A tryptophan in one of the target's helices offers a binder a broad aromatic face, with small alanines close by and several charged side chains farther along the site. The target is a TetR family transcriptional regulator C-terminal domain-containing protein from an unclassified Streptomyces, and the binder is an 86-residue miniprotein. Every structure and binding effect described here is predicted by computation, and none is measured.

Target sequence: MAHYLAGAVDDDRDTCIARYELFLEVARRPHLRPALDAWGDAQRRAFAVELAAAGADDPEGDAAHLLTLLNGLILEQLAAPEPDFERTRLRPAIERYLVGPGSGGAM

Starting binder: SEEELIEEFEEEAEEMVEEEDVDEDMVKELVEVFVELFRRFRRRRRALSDDDDDDDDEEDELRAQMNAYKSVLRDVVRFAKKSPRQ

Predicted complex (target, then binder):
């Protein structure tokens, strides 16, 4: 999972940027919102399946929160690339979230 | 050229509509978005490049960007298609 996301940012940077460009343009074209909602829902559902297989107690909620977190990390990486994005940012963020809901439980 | 790349993109989008059983009007609007993004990309590249920019290098960059837009369009269409079950 983290490996595939890192590959998208590092190896398909233009495609990754294009996705966010589309999202921003849709904000000005509300009739396209359902298509992007369907795409986002499909991504969330696929993510939830992986999280359920990994033993998550609330895979649907976890998928929504993780996707929001990961999109933020990806945007930061696109804007200011750093080496080892998967090891230093993606994997720790996923692991920290999955360790538990622990209020204020940053590691 | 820019216009040839746009025509190729539009043709591929028409094929996606025929293949993926999706809302044709939705795909047409997505095409308009990507064409606008593509023209904006060209303007940015020219503003950031030296005047000695090679036409072959520009063509390669424009084609690579259009391929990125094609990839995103294909993903959106694939996930926005209606379920086979009604």
């Amino acid at each position: 999972m983290a490996h595939y996301l890192a590959g998208a940012v590092d190896d398909d940077r233009d495609t990754c940027i294009a996705r966010y460009e589309l999202f921003l343009e849709v904000a000005r074209r509300p009739h396209l919102r359902p298509a992007l909602d369907a795409w986002g829902d499909a991504q969330r559902r696929a993510f939830a399946v992986e999280l359920a297989a990994a033993g998550a107690d609330d895979p649907e909620g976890d998928a929504a929160h993780l996707l929001t977190l990961l999109n933020g990390l990806i945007l930061e990486q696109l804007a200011a690339p750093e080496p080892d994005f998967e090891r230093t940012r993606l994997r720790p963020a996923i692991e920290r979230y999955l360790v538990g809901p622990g209020s204020g439980g940053a590691m | 050229s820019e216009e040839e790349l746009i025509e190729e993109f539009e043709e591929e989008a028409e094929e996606m509509v025929e293949e993926e059983d999706v809302d044709e009007d939705m795909v047409k609007e997505l095409v308009e978005v990507f064409v606008e993004l593509f023209r904006r990309f060209r303007r940015r590249r020219r503003a950031l490049s030296d005047d000695d920019d090679d036409d072959d290098d520009e063509e390669d960059e424009l084609r690579a960007q259009m391929n990125a837009y094609k990839s995103v369009l294909r993903d959106v269409v694939r996930f926005a298609k209606k379920s086979p079950r009604q």

The tryptophan is the target's Trp39. The binder approaches with its second and third helices, and each variant is compared with the incumbent, the best design so far.

What happens with L30E+E32Y+F34N+V72E? In the binder, Leu30 rests on target Leu32, Glu32 grazes target Arg29, Phe34 meets target Leu22, and Val72 lies against target Ala18, Arg19 and Trp39. The variant is far less likely to bind, by the model, and finds no reliable pose. Making three hydrophobic contact residues polar probably costs too much.

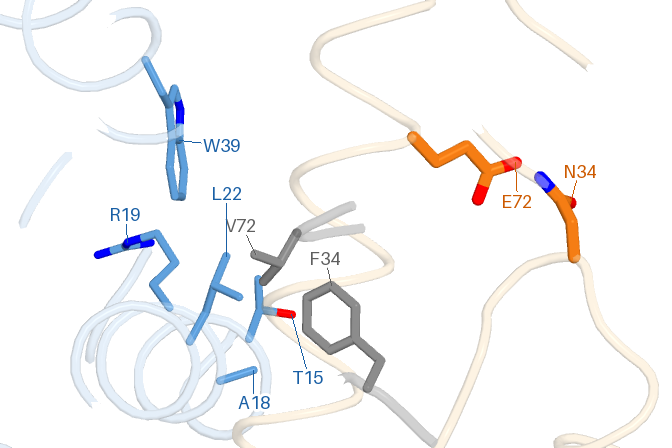
V72E and F34N overlaid on the incumbent's pose near target Ala18, Arg19, Leu22 and Trp39, with old side chains gray, new ones orange and target residues blue. Each close-up shows one of several predicted models, with close polar atoms joined by dashes; only those that persist from model to model count as bonds in the text.

How does E29M+F34I+A68G+D75K fare? The binder's Glu29, Phe34, Ala68 and Asp75 touch the target's Leu32, Leu22, Asp14 and Thr15, and Trp39, respectively. Predicted binding is reduced. Binder Met29 keeps its contact and Lys75 pairs with target Asp11, but the smaller Ile34 and Gly68 hardly reach their partners, so looser packing may be responsible.

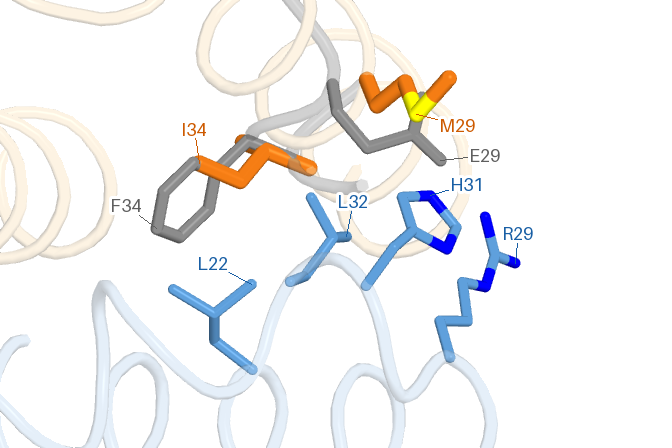
E29M and F34I beside target Leu22, Arg29, His31 and Leu32.

What about E29L+F34E+V76L, where binder Glu29, Phe34 and Val76 lie on target Leu32, Leu22 and Trp39? This is expected to be a weaker binder. The new Leu76 adds target Phe23 and a backbone hydrogen bond to Trp39, but binder Val72 and Asp75 lose the tryptophan. Placing Glu34's charge against a target leucine may also hurt.

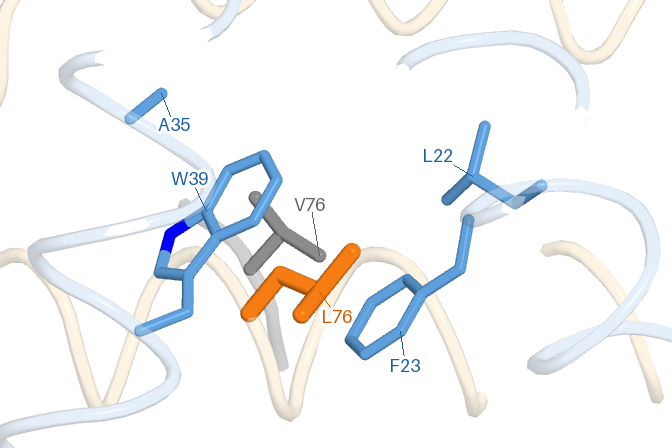
V76L among target Leu22, Phe23, Ala35 and Trp39.

What does E29K+V76E do to the binder positions facing target Leu32 and Trp39? It is predicted to be harmful. Binder Glu76 gains a salt bridge to target Arg19 and a hydrogen bond to Gln43, but the pose shifts and binder Leu30, Val33 and Val72 each lose a contact. The new bonds apparently fail to repay the disturbed packing.

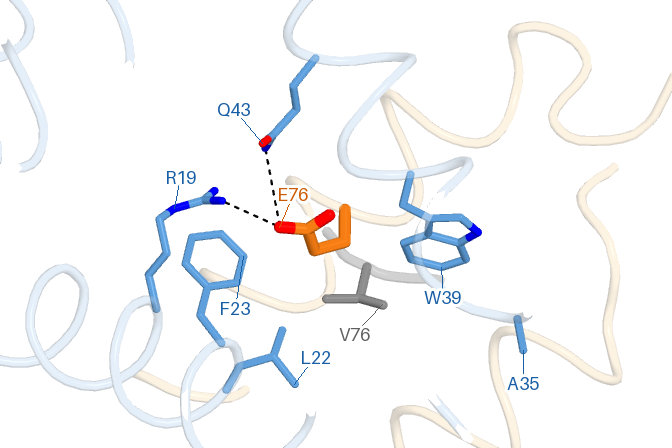
V76E with target Arg19, Trp39 and Gln43.

Where does E2D+L37Y+D60E lead? Only binder Leu37 has steady partners, target Glu21 and Glu25. Predicted binding is essentially unchanged, and the starting design stays. The new Tyr37 hydrogen-bonds to target Glu25 and the backbone of Glu21, perhaps offset by binder Glu36 losing its salt bridge to target Arg29.

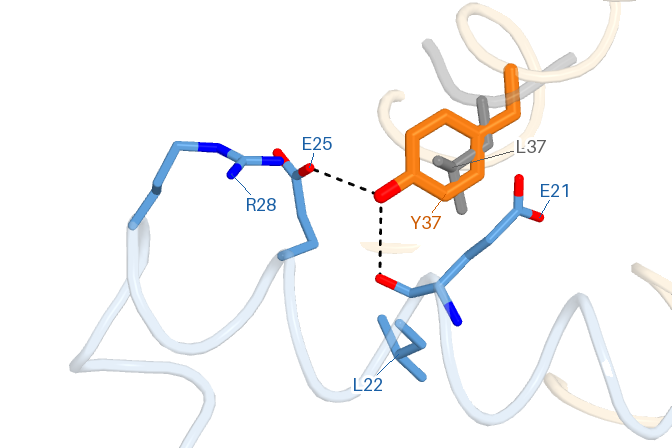
L37Y next to target Glu21 and Glu25.

How does the model judge E29W+V33D? Binder Glu29 touches target Leu32, while Val33 nestles against target Glu25 and Arg29. The variant is predicted to bind much more weakly, with no dependable pose. An aspartate could repel target Glu25, or the tryptophan could be too bulky.

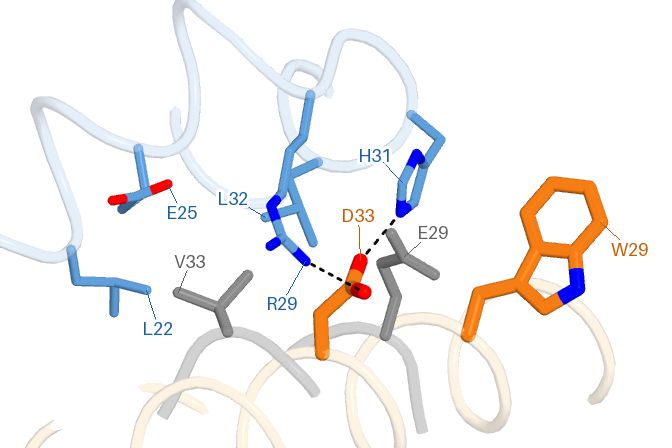
V33D and E29W near target Glu25, Arg29 and Leu32.

And K28R+V33I+L37Y+A80L? Binder Lys28 has no steady partner, Val33 and Leu37 flank target Glu25, and Ala80 touches target Ala35. Predicted binding is improved, making this the incumbent. The binder's Ile33 and Leu80 hold the same partners with larger side chains, Tyr37 forms its hydrogen bonds again, and Phe79 reaches target Ala38. Fuller packing may help, since the earlier tyrosine variant showed no gain.

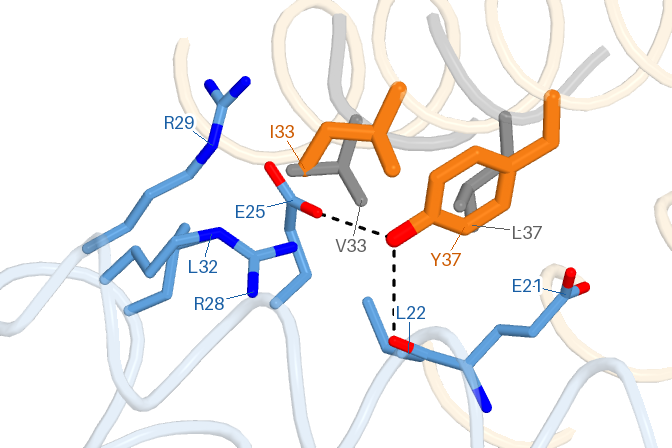
L37Y and V33I against target Glu21, Glu25 and Arg29.

What comes of E29Q+D75N? In the new incumbent, Glu29 forms a salt bridge with target Arg29, hydrogen-bonds to His31 and touches Leu32, while binder Asp75 lies on target Trp39. The pair is predicted to be harmful. Binder Gln29 retains only the leucine, and Asn75 hydrogen-bonds to the tryptophan. Amides resemble acids in shape, so the missing charges probably matter.

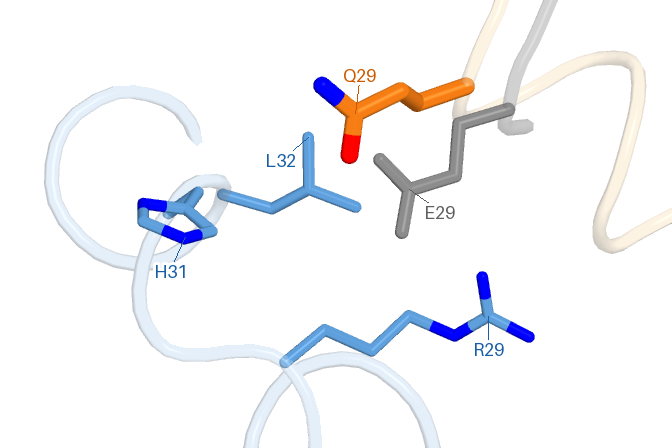
E29Q facing target Arg29, His31 and Leu32.

Consider A68L+F79Y: what follows, given that binder Ala68 sits against target Asp14 and Thr15, and Phe79 against target Ala38, Trp39 and Ala42? The result is expected to be a far weaker binder, and no convincing pose emerges. Leucine may overfill the alanine's space, though the added hydroxyl could also be at fault.

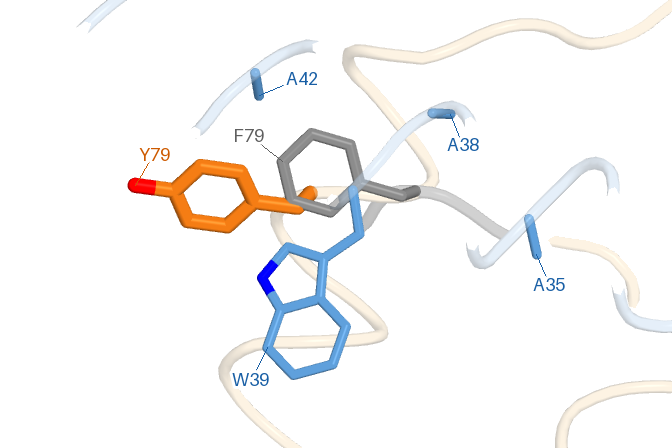
F79Y overlaid on the incumbent's pose by target Ala38, Trp39 and Ala42.

What is the effect of V72I+L80Q? Binder Val72 now touches target Ala18 and Arg19, and Leu80 touches target Ala35. By the model, this variant is less likely to bind. Its Ile72 adds target Thr15 and Trp39, and Gln80 stays on the alanine, while binder Phe79 loses target Ala38. The contacts offer no clear explanation.

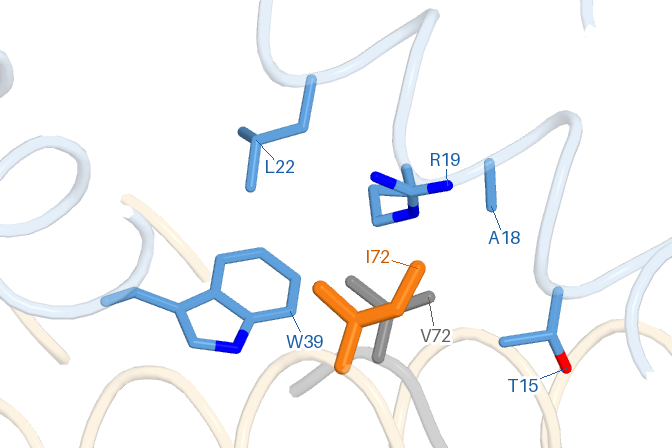
V72I amid target Thr15, Ala18, Arg19 and Trp39.

How about E2D+D75E, with binder Glu2 lacking a steady partner and Asp75 on target Trp39? The variant is predicted to bind more tightly and becomes the incumbent. Binder Glu75 keeps the tryptophan and, one methylene longer, forms a salt bridge with target Arg19. That reach is the likely reason, as Asp2 makes no lasting contact.

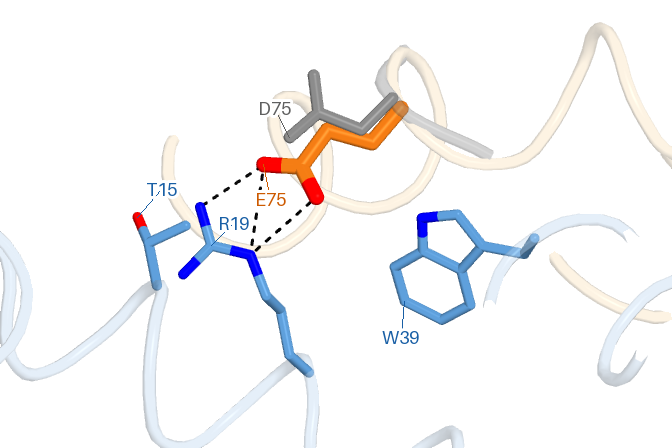
D75E with target Arg19 and Trp39.

What does Q65K+A68K+Y69R+F79P bring? Binder Gln65 brushes target Asp14, Ala68 meets target Asp14 and Thr15, Tyr69 covers target Ala18, and Phe79 lies by target Trp39. Predicted binding is sharply reduced. The pose moves, and none of the four new residues holds a contact. Long charged side chains may fit poorly here, and proline may distort the helix.

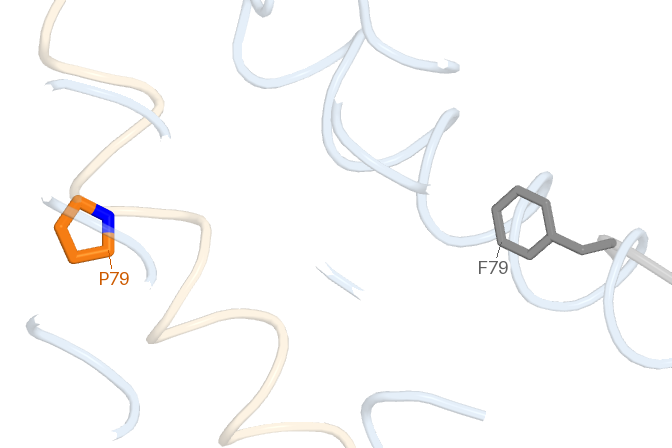
F79P, with the incumbent overlaid on the variant's pose and no target residue drawn.

What should we make of L30F+I33M+Y69F+E75Q? Binder Leu30 skims target Leu22 and Leu32, Ile33 touches target Glu25 and Arg29, Tyr69 rests on target Ala18, and Glu75 pairs with target Arg19. The combination is predicted to be very harmful. Binder Phe30 and Met33 touch more of the target and Phe69 keeps its partner, but positions 29 and 75 lose their salt bridges. Those losses may outweigh the gains, which include new bridges at binder Glu36 and Arg40.

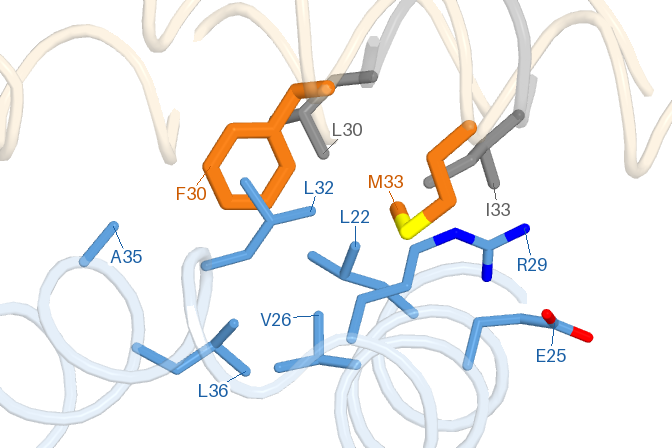
I33M and L30F near target Leu22, Glu25, Val26, Arg29, Leu32 and Ala35.

How does E75M+F79M compare? Both binder residues lie on target Trp39, with Glu75 also bridging to target Arg19. Here we expect a weaker binder. Met79 preserves the phenylalanine's contacts, whereas Met75 only grazes target Thr15 and Trp39, which points toward the lost salt bridge.

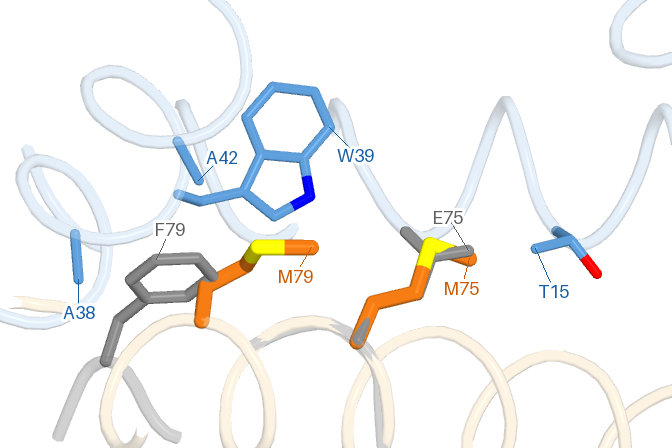
F79M and E75M near target Thr15, Ala38, Trp39 and Ala42, with the incumbent overlaid on the variant's pose.

Now take D60E+F79A+K82I: what happens when only binder Phe79 has steady partners, target Ala38, Trp39 and Ala42? The set is predicted to be harmless, though the incumbent stays. Binder Ala79 keeps the first two partners, Ile82 brushes target Arg45, and Met26, Leu30 and Val72 gain contacts. The ring seems dispensable in this setting, perhaps because other packing compensates.

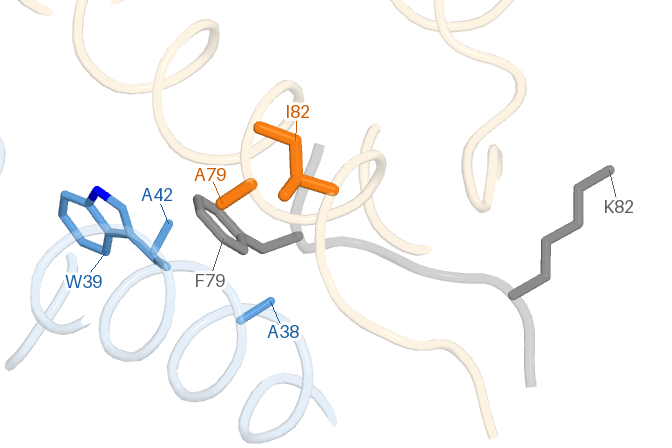
F79A and K82I by target Ala38, Trp39 and Ala42, with the incumbent overlaid on the variant's pose.

What results from E36M+E58V+Q65R? Binder Glu36 and Glu58 have no steady partners at this stage, and Gln65 just reaches target Asp14. The variant is more likely to bind, by the model, and takes over as incumbent. Its Arg65 forms a salt bridge with target Asp14 and lies against Ile17, Met36 grazes target Glu25, and Tyr69 hydrogen-bonds to target Glu21. The arginine plausibly contributes, although no variant isolates it.

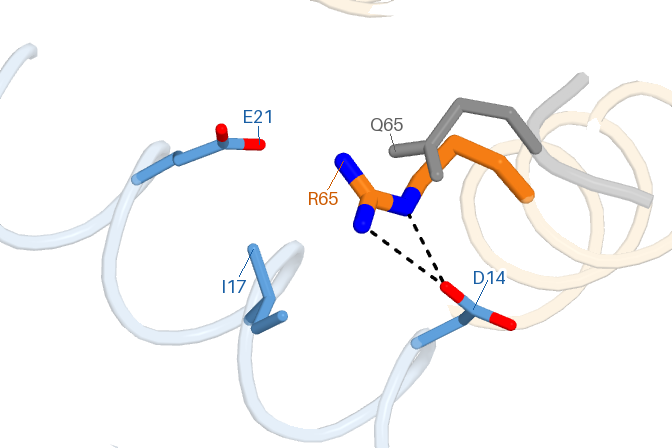
Q65R beside target Asp14, Ile17 and Glu21.

What does K82I+S83A+P84Q do in a binder loop with no steady hold on the target? It is predicted to bind more weakly. Binder Ala83 brushes target Ala38, and a few contacts appear elsewhere, none of which explains the decline.

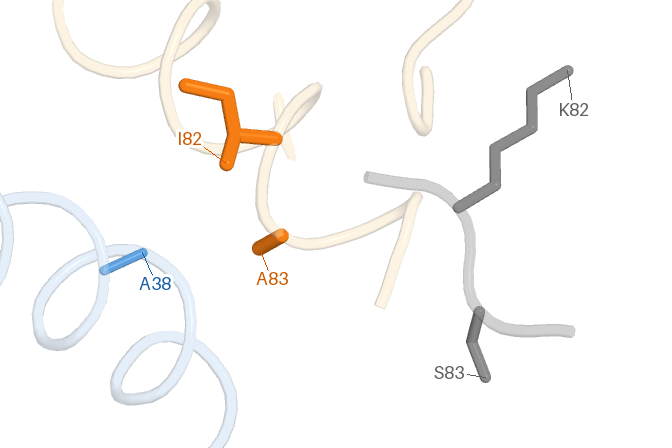
S83A and K82I near target Ala38, with the incumbent overlaid on the variant's pose.

The best design therefore carries E2D+K28R+V33I+E36M+L37Y+E58V+Q65R+D75E+A80L. It has a confidently modelled interface and is expected to be a far stronger binder than the starting design.

Final binder: SDEELIEEFEEEAEEMVEEEDVDEDMVRELVEIFVMYFRRFRRRRRALSDDDDDDDDVEDELRARMNAYKSVLREVVRFLKKSPRQ

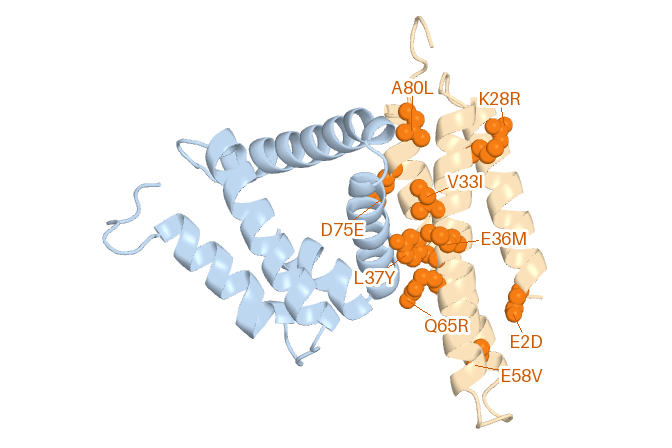
The whole final complex, with the target pale blue, the binder pale orange and side chains that differ from the start as orange spheres.

So what does this target want? The predictions favor hydrophobic packing supported by well-placed charges. On the binder's second helix, that means Ile33 against target Glu25 and Arg29, Phe34 on target Leu22, and Tyr37 hydrogen-bonding to target Glu25. On the third, it means a small Ala68 by target Asp14 and Thr15, Tyr69 over target Ala18, and compact valines at 72 and 76 by target Arg19 and Trp39. Binder position 79 also meets the tryptophan, with either phenylalanine or, in one combination, alanine. The favored charges are binder Glu29 for target Arg29, binder Glu75 for target Arg19, and binder Arg65 for target Asp14.

The predictions argue against removing the acids at binder positions 29 and 75, putting acids at 30, 33, 34, 72 or 76, enlarging Ala68, or placing proline at 79. Because the mutations come in groups, these preferences are inferences, and extra contacts alone repeatedly fail to improve predicted binding.